An arginine rises from a strand of the target, a DUF5666 domain-containing protein from Gammaproteobacteria bacterium, and offers a binder both a positive charge and a long flank to lean on. The binder here is a nanobody. All structures are computer models, and every effect on binding is predicted from them rather than measured.

Target sequence: MECLPRPILTFIGIAALGVATDTSAHHSVAGQYDPSNPVTVEGTIVEVLMRNPHSRIHLDITDDAGDTQTWTLEMDDVEDMAEQGVTSETLLVGDEIVVLGFPARDGSRLLHIESFQRPSDGLEYEDD

Starting nanobody: EVQLVESGGGLVQAGGSLRLSCVASGIDISDLFLAWYRQPPGNERDWVATIEGKVPTYADSVKGRFTVSRDNAKNTLYLQMNSLEPEDTATYYCWDPDNDIWGQGTLVTVSS

Here is the predicted structure of the unmutated complex.
């Protein structure tokens, strides 16, 4: 498989379908992330980047073997986050959160947000 | 018009080093999420590294040997590749996923 730039594997047969015109937003999520494999992880925030079209949270996640890796959590836009009370002053470096998200299909350490909770105060966010 | 243009590829002996550049035009990379990918001959494109803000991440196969960085004044993303091995032979691409823009690629060949 030699396809260049293909965050969109099935582009070929579906390119004739109207989906090709909308693939950047919708297809980018489903093409890049695997919604059939949701995972729950606990991580410590190391950086918060509030920006459009996607805010991102960088998390240190420690696995069962004790190995810590930094993952990137892709959020939606700043306005969607603010509607649920999450702004640039809400999440701080060092906060621990529990995340339900979809991992990237290509093995990169990326998660797409479904929901998170901060246990220390019960802050919740849901991507819907 | 937004473009990403890679350069710095070439032929290098195993154990050697190269620095790849990805110059952006039409967009300011200083706040962007950017990635390096590579496509070995006859194989699928593999993730190499990402950077956004201050936090880089690396595929296990390159961790400790490769370093991603950016120079905001030059609007350029870098990949410093050290301790190169023949398995690192690939065309290397930079990618801006939010805008879905790929560079044209730069070929790195590592010979024994």
């Amino acid at each position: 498989m030699e396809c260049l730039p293909r965050p969109i594997l099935t582009f070929i047969g579906i390119a004739a379908l109207g989906v090709a015109t909308d693939t950047s937003a919708h297809h980018s999520v489903a093409g890049q992330y695997d919604p059939s494999n949701p995972v729950t992880v606990e991580g410590t925030i190391v950086e918060v980047l509030m920006r459009n079209p996607h805010s991102r949270i960088h998390l240190d996640i420690t696995d069962d073997a004790g190995d810590t890796q930094t993952w990137t959590l892709e959020m939606d836009d700043v306005e969607d986050m603010a509607e649920q009370g999450v702004t640039s002053e809400t999440l701080l470096v060092g906060d621990e959160i529990v995340v339900l998200g979809f991992p990237a299909r290509d093995g990169s350490r990326l998660l797409h947000i479904e929901s998170f909770q901060r246990p220390s105060d019960g802050l919740e966010y849901e991507d819907d | 018009e937004v473009q990403l243009v890679e350069s710095g590829g070439g032929l290098v002996q195993a154990g050697g080093s190269l620095r790849l550049s990805c110059v952006a035009s039409g967009i300011d990379i200083s706040d962007l999420f950017l990635a390096w990918y590579r496509q070995p001959p006859g194989n699928e494109r593999d993730w190499v590294a990402t950077i956004e803000g201050k936090v880089p991440t690396y595929a296990d196969s390159v961790k400790g040997r490769f370093t991603v960085s950016r120079d905001n004044a030059k609007n350029t993303l870098y990949l410093q590749m050290n301790s190169l091995e023949p398995e690192d032979t690939a065309t290397y691409y930079c990618w801006d996923p939010d805008n879905d823009i790929w560079g044209q690629g730069t070929l790195v060949t590592v010979s024994s």

Numbering runs sequentially along each chain, not by an antibody scheme. That arginine is the target's Arg56, and the starting nanobody meets it with Phe33 in CDR1, Glu52 in CDR2 and Asp98 in CDR3. Each mutant carries one nanobody edit and is compared with the parent, the best design so far.

Leu32, in CDR1, only grazes the target's Arg51. What does L32D do by placing a negative charge there?

Result: The mutant is predicted to bind much worse, and no reliable pose emerges. So faint a contact cannot explain the loss; the leucine may instead support its own loop.

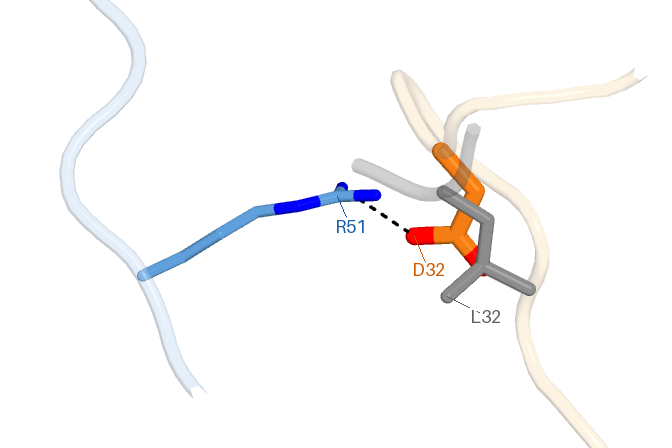
L32D beside the target's Arg51, with the old side chain in gray, the new one in orange and target residues in blue. Each close-up shows one of several predicted models, with close polar atoms joined by dashes; the text counts only contacts that most of the models share.

Glu52 forms salt bridges with the target's Arg51 and Arg56, rests against Leu49 and has a backbone hydrogen bond with His58. How does E52K fare?

Result: Predicted binding is far worse, with no dependable pose. Lysine presumably replaces attraction to the arginines with repulsion.

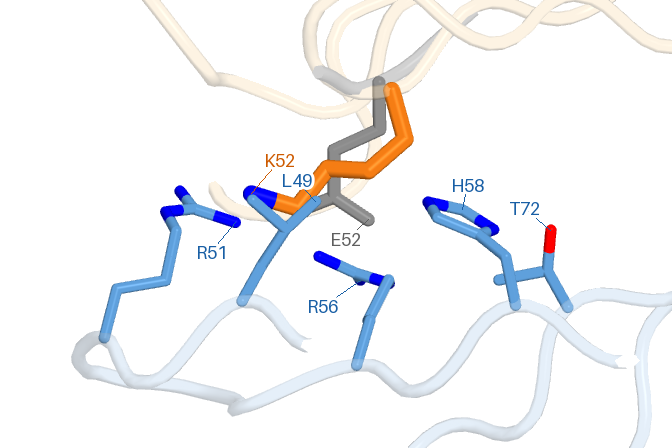
E52K with the target's Leu49, Arg51, Arg56 and His58.

Pro97, in CDR3, makes no lasting contact with the target. What happens with P97Y?

Result: This mutant is predicted to bind much better and becomes the parent. Tyr97 lies against the target's Gln32, Arg56 and Glu74, hydrogen-bonds to Tyr33 and Glu74, and makes a backbone hydrogen bond with His27. The pose shifts, and the nanobody's Asp98 leaves the target's Pro53. A broad ring with a polar tip seems to suit this polar patch, which proline left unused.

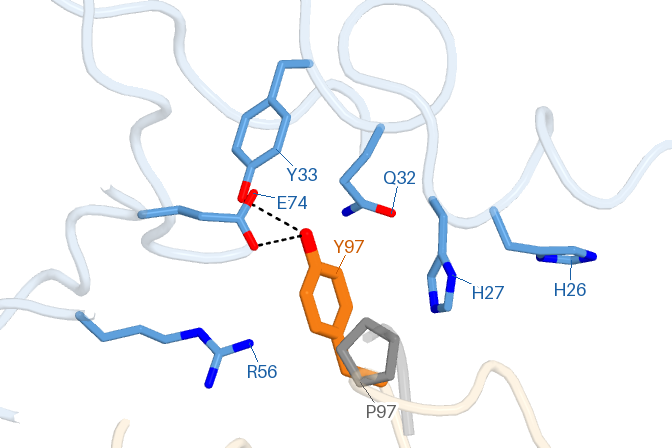
P97Y among the target's His27, Gln32, Tyr33, Arg56 and Glu74.

Val55, in CDR2, sits against the target's Glu47, His58 and Thr70. What follows from V55P?

Result: The prediction is for much worse binding. Pro55 merely brushes Thr70, and in the altered pose the nanobody's Lys54 no longer rests on Glu47, nor its Tyr97 on Arg56. Proline restricts the backbone and lacks an amide hydrogen, which probably spoils the fit against the target's strands.

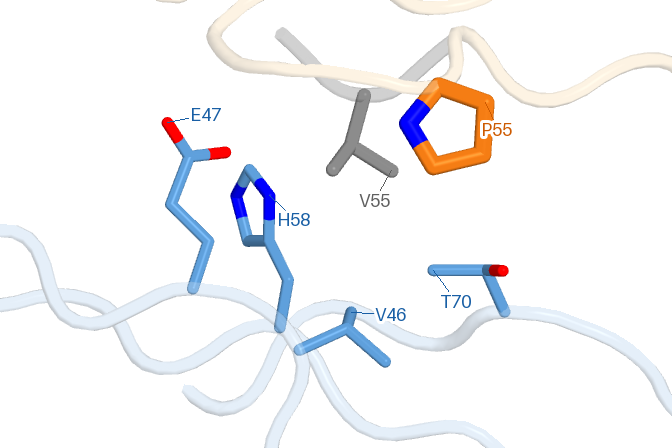
V55P with the target's Glu47, His58 and Thr70.

Lys54, also in CDR2, lies along the target's Glu47 and shares a backbone hydrogen bond with it. What does the aromatic ring of K54Y bring?

Result: The mutant is expected to bind far worse, and its placement is uncertain. A flexible, positive side chain may suit this acidic neighbor better than a bulky ring does.

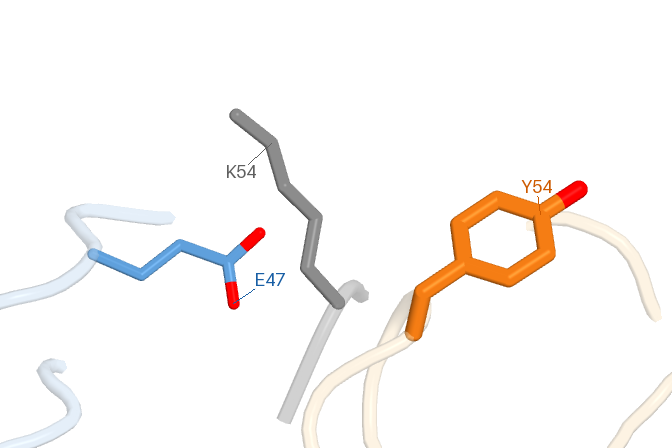
K54Y beside the target's Glu47.

Asp98 makes a salt bridge with the target's Arg56. How does a longer, neutral amide compare in D98Q?

Result: Modelled binding is much worse. Gln98 only skims Arg51 and Arg56, the pose moves, and the nanobody's Glu52 stops resting on His58. Polarity alone apparently cannot stand in for the charge.

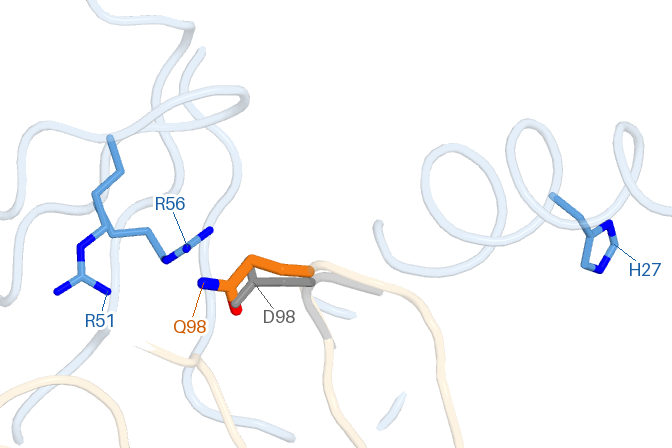
D98Q with the target's His27, Arg51 and Arg56.

Returning to Lys54 and its contact with the target's Glu47, what if K54G removes the side chain?

Result: This too is predicted to bind far worse, without a trustworthy pose. Glycine can still form backbone hydrogen bonds, so the lysine side chain itself probably matters, through packing, charge or steadying the loop.

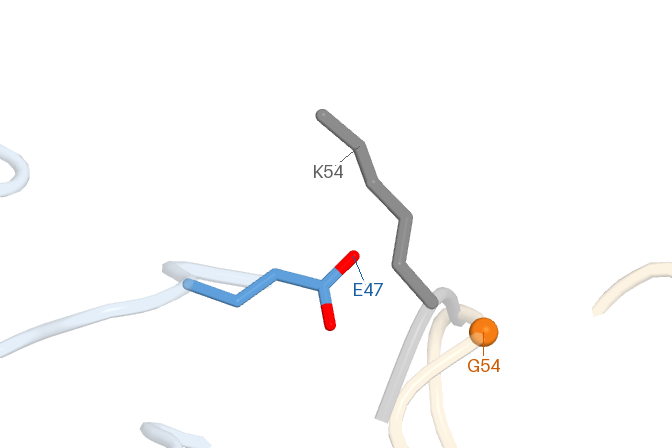
K54G beside the target's Glu47.

D98A trims the aspartate that pairs with the target's Arg56 to a methyl group. What is the effect?

Result: Binding is computed to be much worse. Ala98 holds no stable contact. As the nanobody shifts, its Asp31 loses a backbone hydrogen bond with Arg51, and its Tyr97 parts from the target's Gln32 and Tyr33. The salt bridge may help position the surrounding contacts.

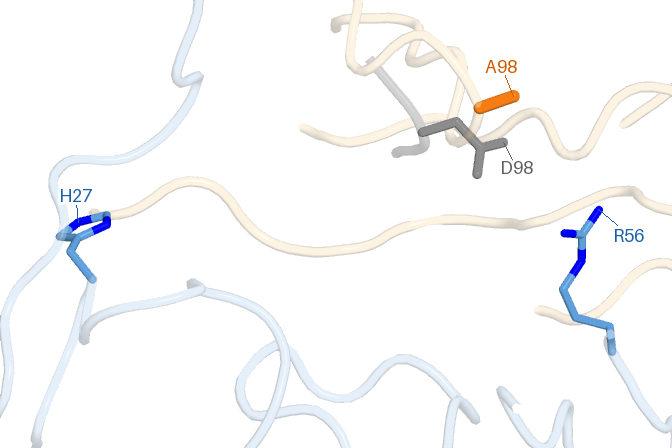
D98A with the target's His27 and Arg56.

In the parent, Asp100 of CDR3 leans on the target's His26 and His27. What does D100Y change?

Result: The mutant is predicted to bind worse. Tyr100 keeps only His27, and the pose shifts so that the nanobody's Tyr97 gains Leu110 but loses Gln32, Tyr33 and Arg56 on the target. The cost may come from unseating Tyr97.

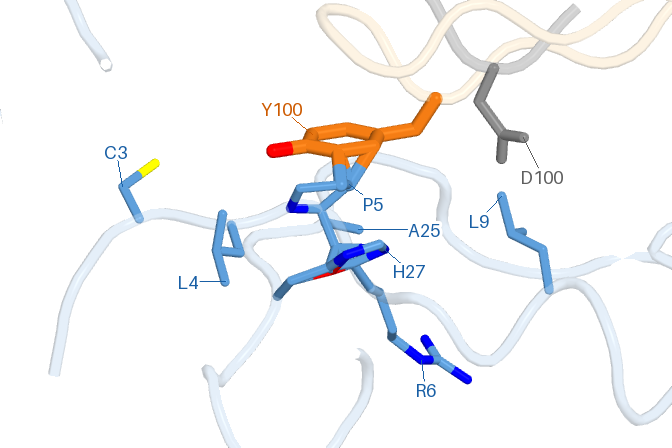
D100Y with the target's Ala25, His27 and residues near its N-terminus.

Phe33 presses against the target's Arg56 and Leu110. What comes of offering that arginine an acid through F33D?

Result: Far worse binding is predicted, and the model finds no convincing pose. A ring can cover both a leucine and the flank of an arginine, whereas a short carboxylate is likely a poor partner for that surface.

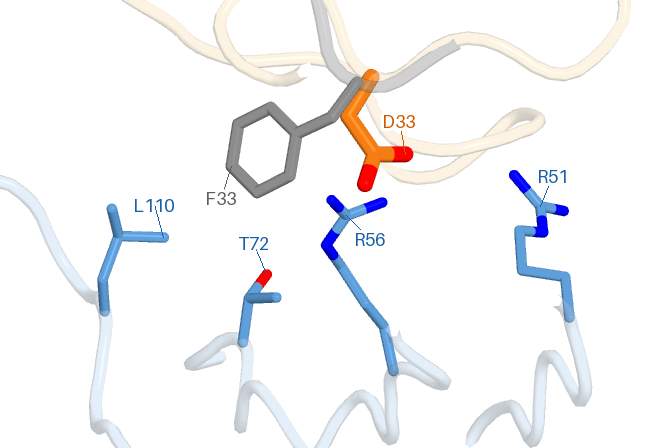
F33D with the target's Arg51, Arg56, Thr72 and Leu110.

Glu52 now packs and hydrogen-bonds with the target's His58, alongside its contact with Leu49 and its salt bridges to Arg51 and Arg56. Where does E52P lead?

Result: It is expected to bind much worse. Pro52 retains only His58. In the shifted pose, the nanobody's Val55 leaves Glu47 and His58 and its Tyr97 leaves Gln32, though its Asp98 picks up a salt bridge with Arg51. Together with the lysine mutant, this suggests that the site needs the acid, although proline may also distort the loop.

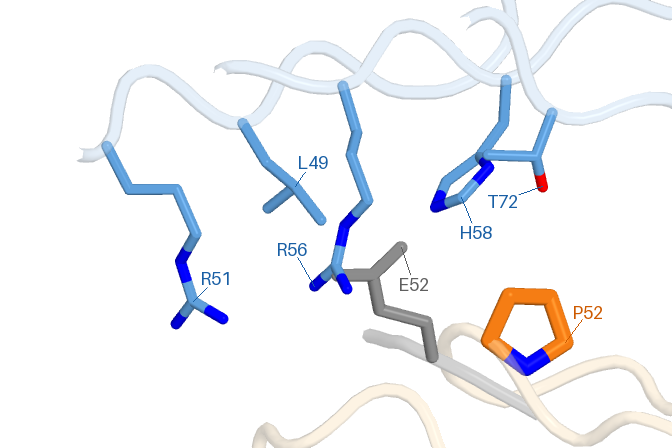
E52P with the target's Leu49, Arg51, Arg56 and His58.

F33V swaps the ring lying on the target's Arg56 and Leu110 for a smaller hydrophobic group. How does that turn out?

Result: The mutant is predicted to bind far worse and has no well-defined pose. Since valine fares badly as well as aspartate, the ring's size and flat face probably count, beyond hydrophobicity alone.

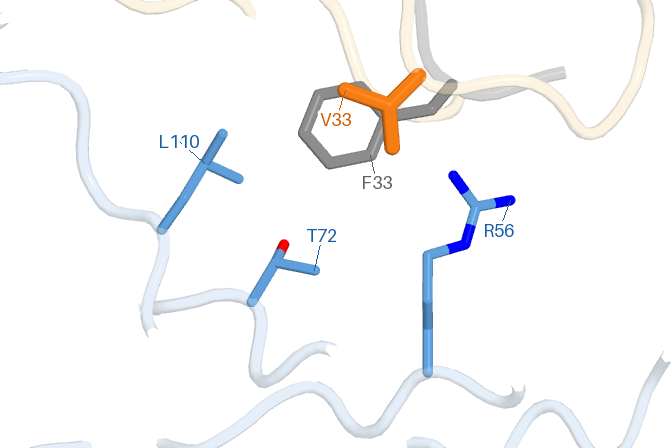
F33V with the target's Arg56, Thr72 and Leu110.

Tyr97 engages the target's His27, Gln32, Tyr33, Arg56 and Glu74. What happens when Y97S keeps a hydroxyl but drops the ring?

Result: Predicted binding becomes much worse. Ser97 just grazes Arg56, and is presumably too short to carry its hydroxyl to the tyrosine's partners.

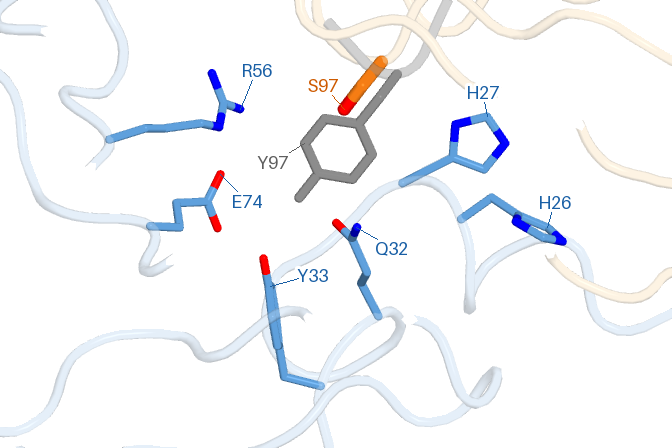
Y97S among the target's His27, Gln32, Tyr33, Arg56 and Glu74.

What about D98G, which exchanges the acid bridging to the target's Arg56 for a flexible glycine?

Result: The model predicts worse binding, though less severely than with glutamine or alanine. Gly98 makes a backbone hydrogen bond with the target's His26, and the nanobody's Val55 makes one with Glu47, while its Glu52 lets go of His58. These new bonds may partly offset the missing salt bridge.

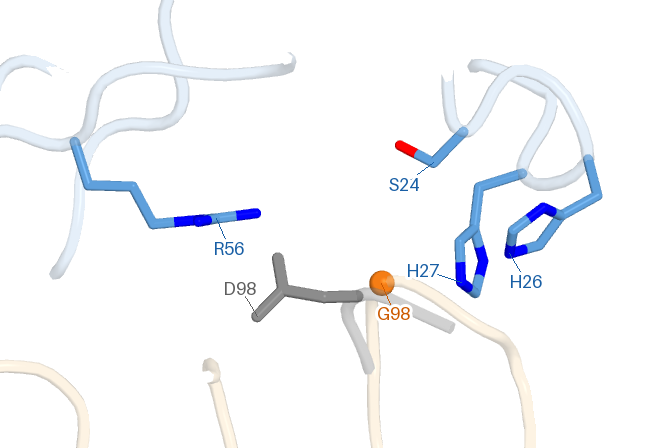
D98G with the target's His26, His27 and Arg56.

D100N turns the aspartate against the target's His26 and His27 into a neutral residue of similar shape. Does it make a difference?

Result: Predicted binding is about the same, and the parent stays. Asn100 still rests on both histidines despite a shift in pose, so shape seems to matter more than charge here.

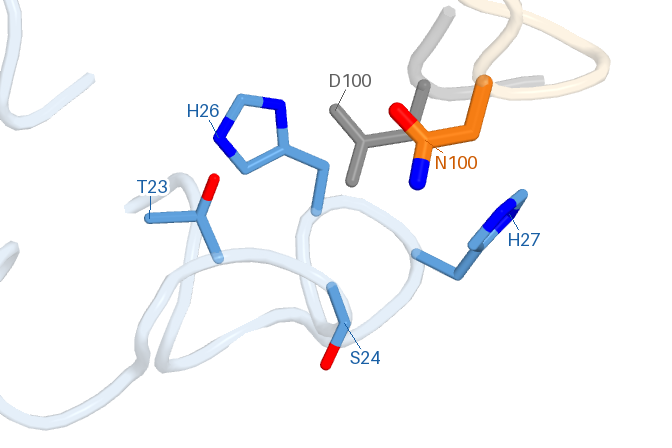
D100N beside the target's His26 and His27.

Y97L puts a branched hydrocarbon where tyrosine packs on the target's Gln32, Arg56 and Glu74 and forms its hydrogen bonds. What is the outcome?

Result: The mutant is computed to bind worse, though the loss is smaller than with serine. Leu97 makes only glancing contact with His27, Gln32, Arg56 and Glu74. Bulk seems to help, but leucine offers neither the flat ring nor the hydroxyl.

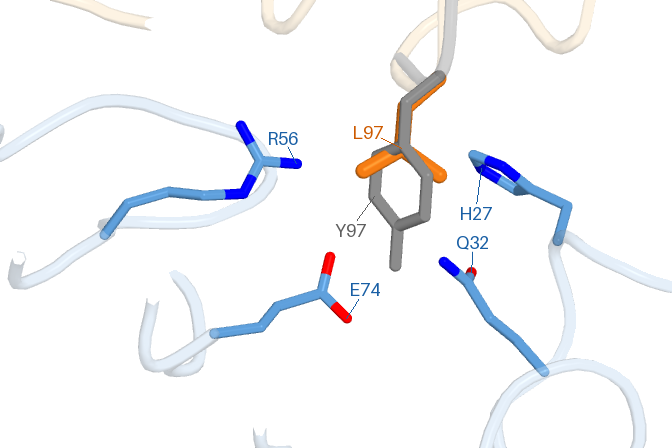
Y97L with the target's His27, Gln32, Arg56 and Glu74.

How does D100S, a smaller polar residue, compare with the aspartate resting on the target's His26 and His27?

Result: Worse binding is expected. Ser100 has no persistent contact, the pose moves, and the nanobody's Tyr97 again trades the target's Gln32, Tyr33 and Arg56 for Leu110. With tyrosine and serine both disturbing it, CDR3 appears to prefer an aspartate-sized residue here.

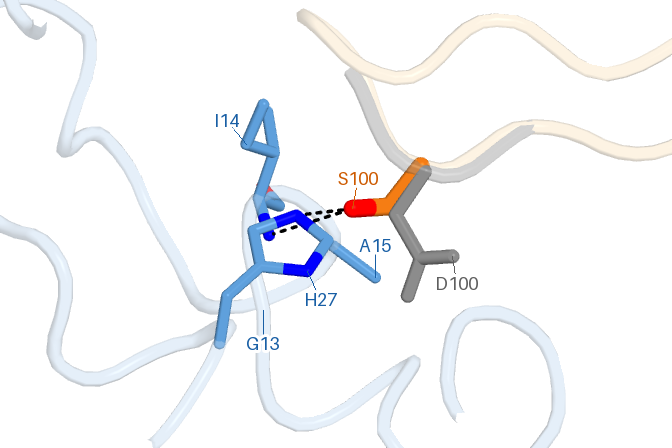
D100S with the target's Ile14, Ala15 and His27.

Thr57, in CDR2, touches the target's Thr70. What does T57I do at this spot?

Result: It is predicted to bind better and becomes the parent. Ile57 spans the target's Thr70, Trp71 and Thr72, and this wider nonpolar cover of the strand probably explains the gain. Elsewhere, the nanobody's Val55 gains a backbone hydrogen bond with Glu47 but leaves Thr70, and its Glu52 loses His58. Its Asp98 regains Pro53 while nearing the like-charged Glu74.

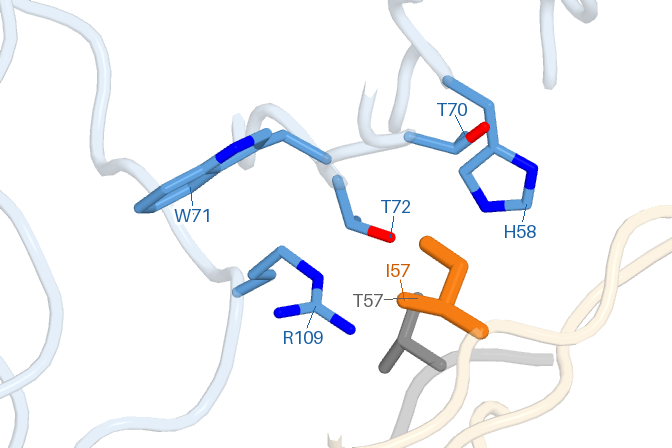
T57I with the target's Thr70, Trp71 and Thr72.

Tyr58, next along CDR2, has a backbone hydrogen bond with the target's Arg109. What follows from Y58L?

Result: Predicted binding is essentially unchanged, so the parent is kept. Leu58 preserves the bond, and the nanobody's Ile57 now also touches Arg109. A contact made through the backbone plausibly has little need of the ring.

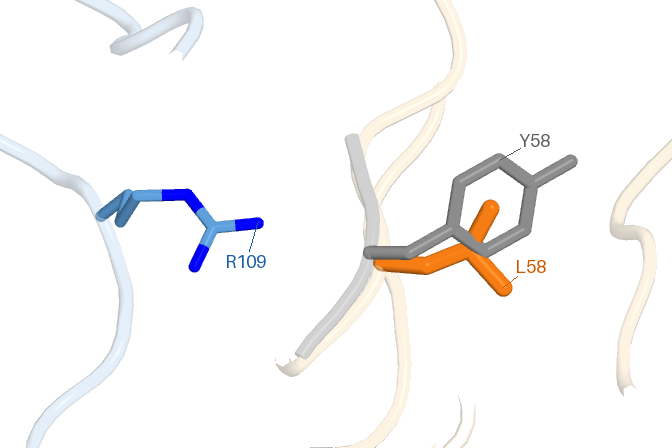
Y58L beside the target's Arg109.

The best design overall carries P97Y and T57I. It is predicted to bind much better than the starting nanobody, and its interface is modelled with confidence.

Final nanobody: EVQLVESGGGLVQAGGSLRLSCVASGIDISDLFLAWYRQPPGNERDWVATIEGKVPIYADSVKGRFTVSRDNAKNTLYLQMNSLEPEDTATYYCWDYDNDIWGQGTLVTVSS

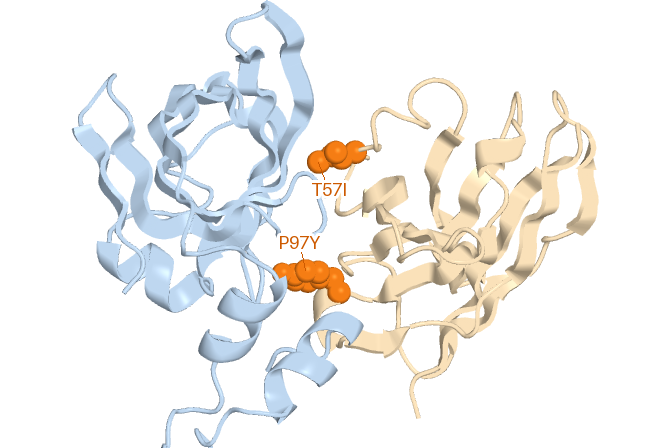
The whole final complex, with the target in pale blue, the nanobody in pale orange and the side chains that differ from the start as orange spheres.

The predictions favor a binder that surrounds the target's Arg56 with acids and aromatic rings. On the nanobody, that means Glu52 pairing with Arg51 and Arg56, Asp98 pairing with Arg56, and Phe33 covering Arg56 and Leu110. It also means Tyr97, whose ring packs on Arg56 and its neighbors and which hydrogen-bonds to the target's Tyr33 and Glu74.

Along the target's strands, they favor the nanobody's Lys54 and Val55 against Glu47, and a hydrophobic Ile57 over Thr70, Trp71 and Thr72. The nanobody's position 58 accepts tyrosine or leucine, and position 100 accepts aspartate or asparagine. Its framework residues Tyr37, Trp47 and Asp60 contact the target's loop from Asp106 to Arg109, but were never varied.

The models argue against removing the nanobody's acids at 52 or 98, shrinking its rings at 33 or 97, putting proline at 52 or 55, and replacing Lys54 with tyrosine or glycine. They also disfavor tyrosine or serine at 100, and aspartate at 32, even though the leucine there hardly meets the target.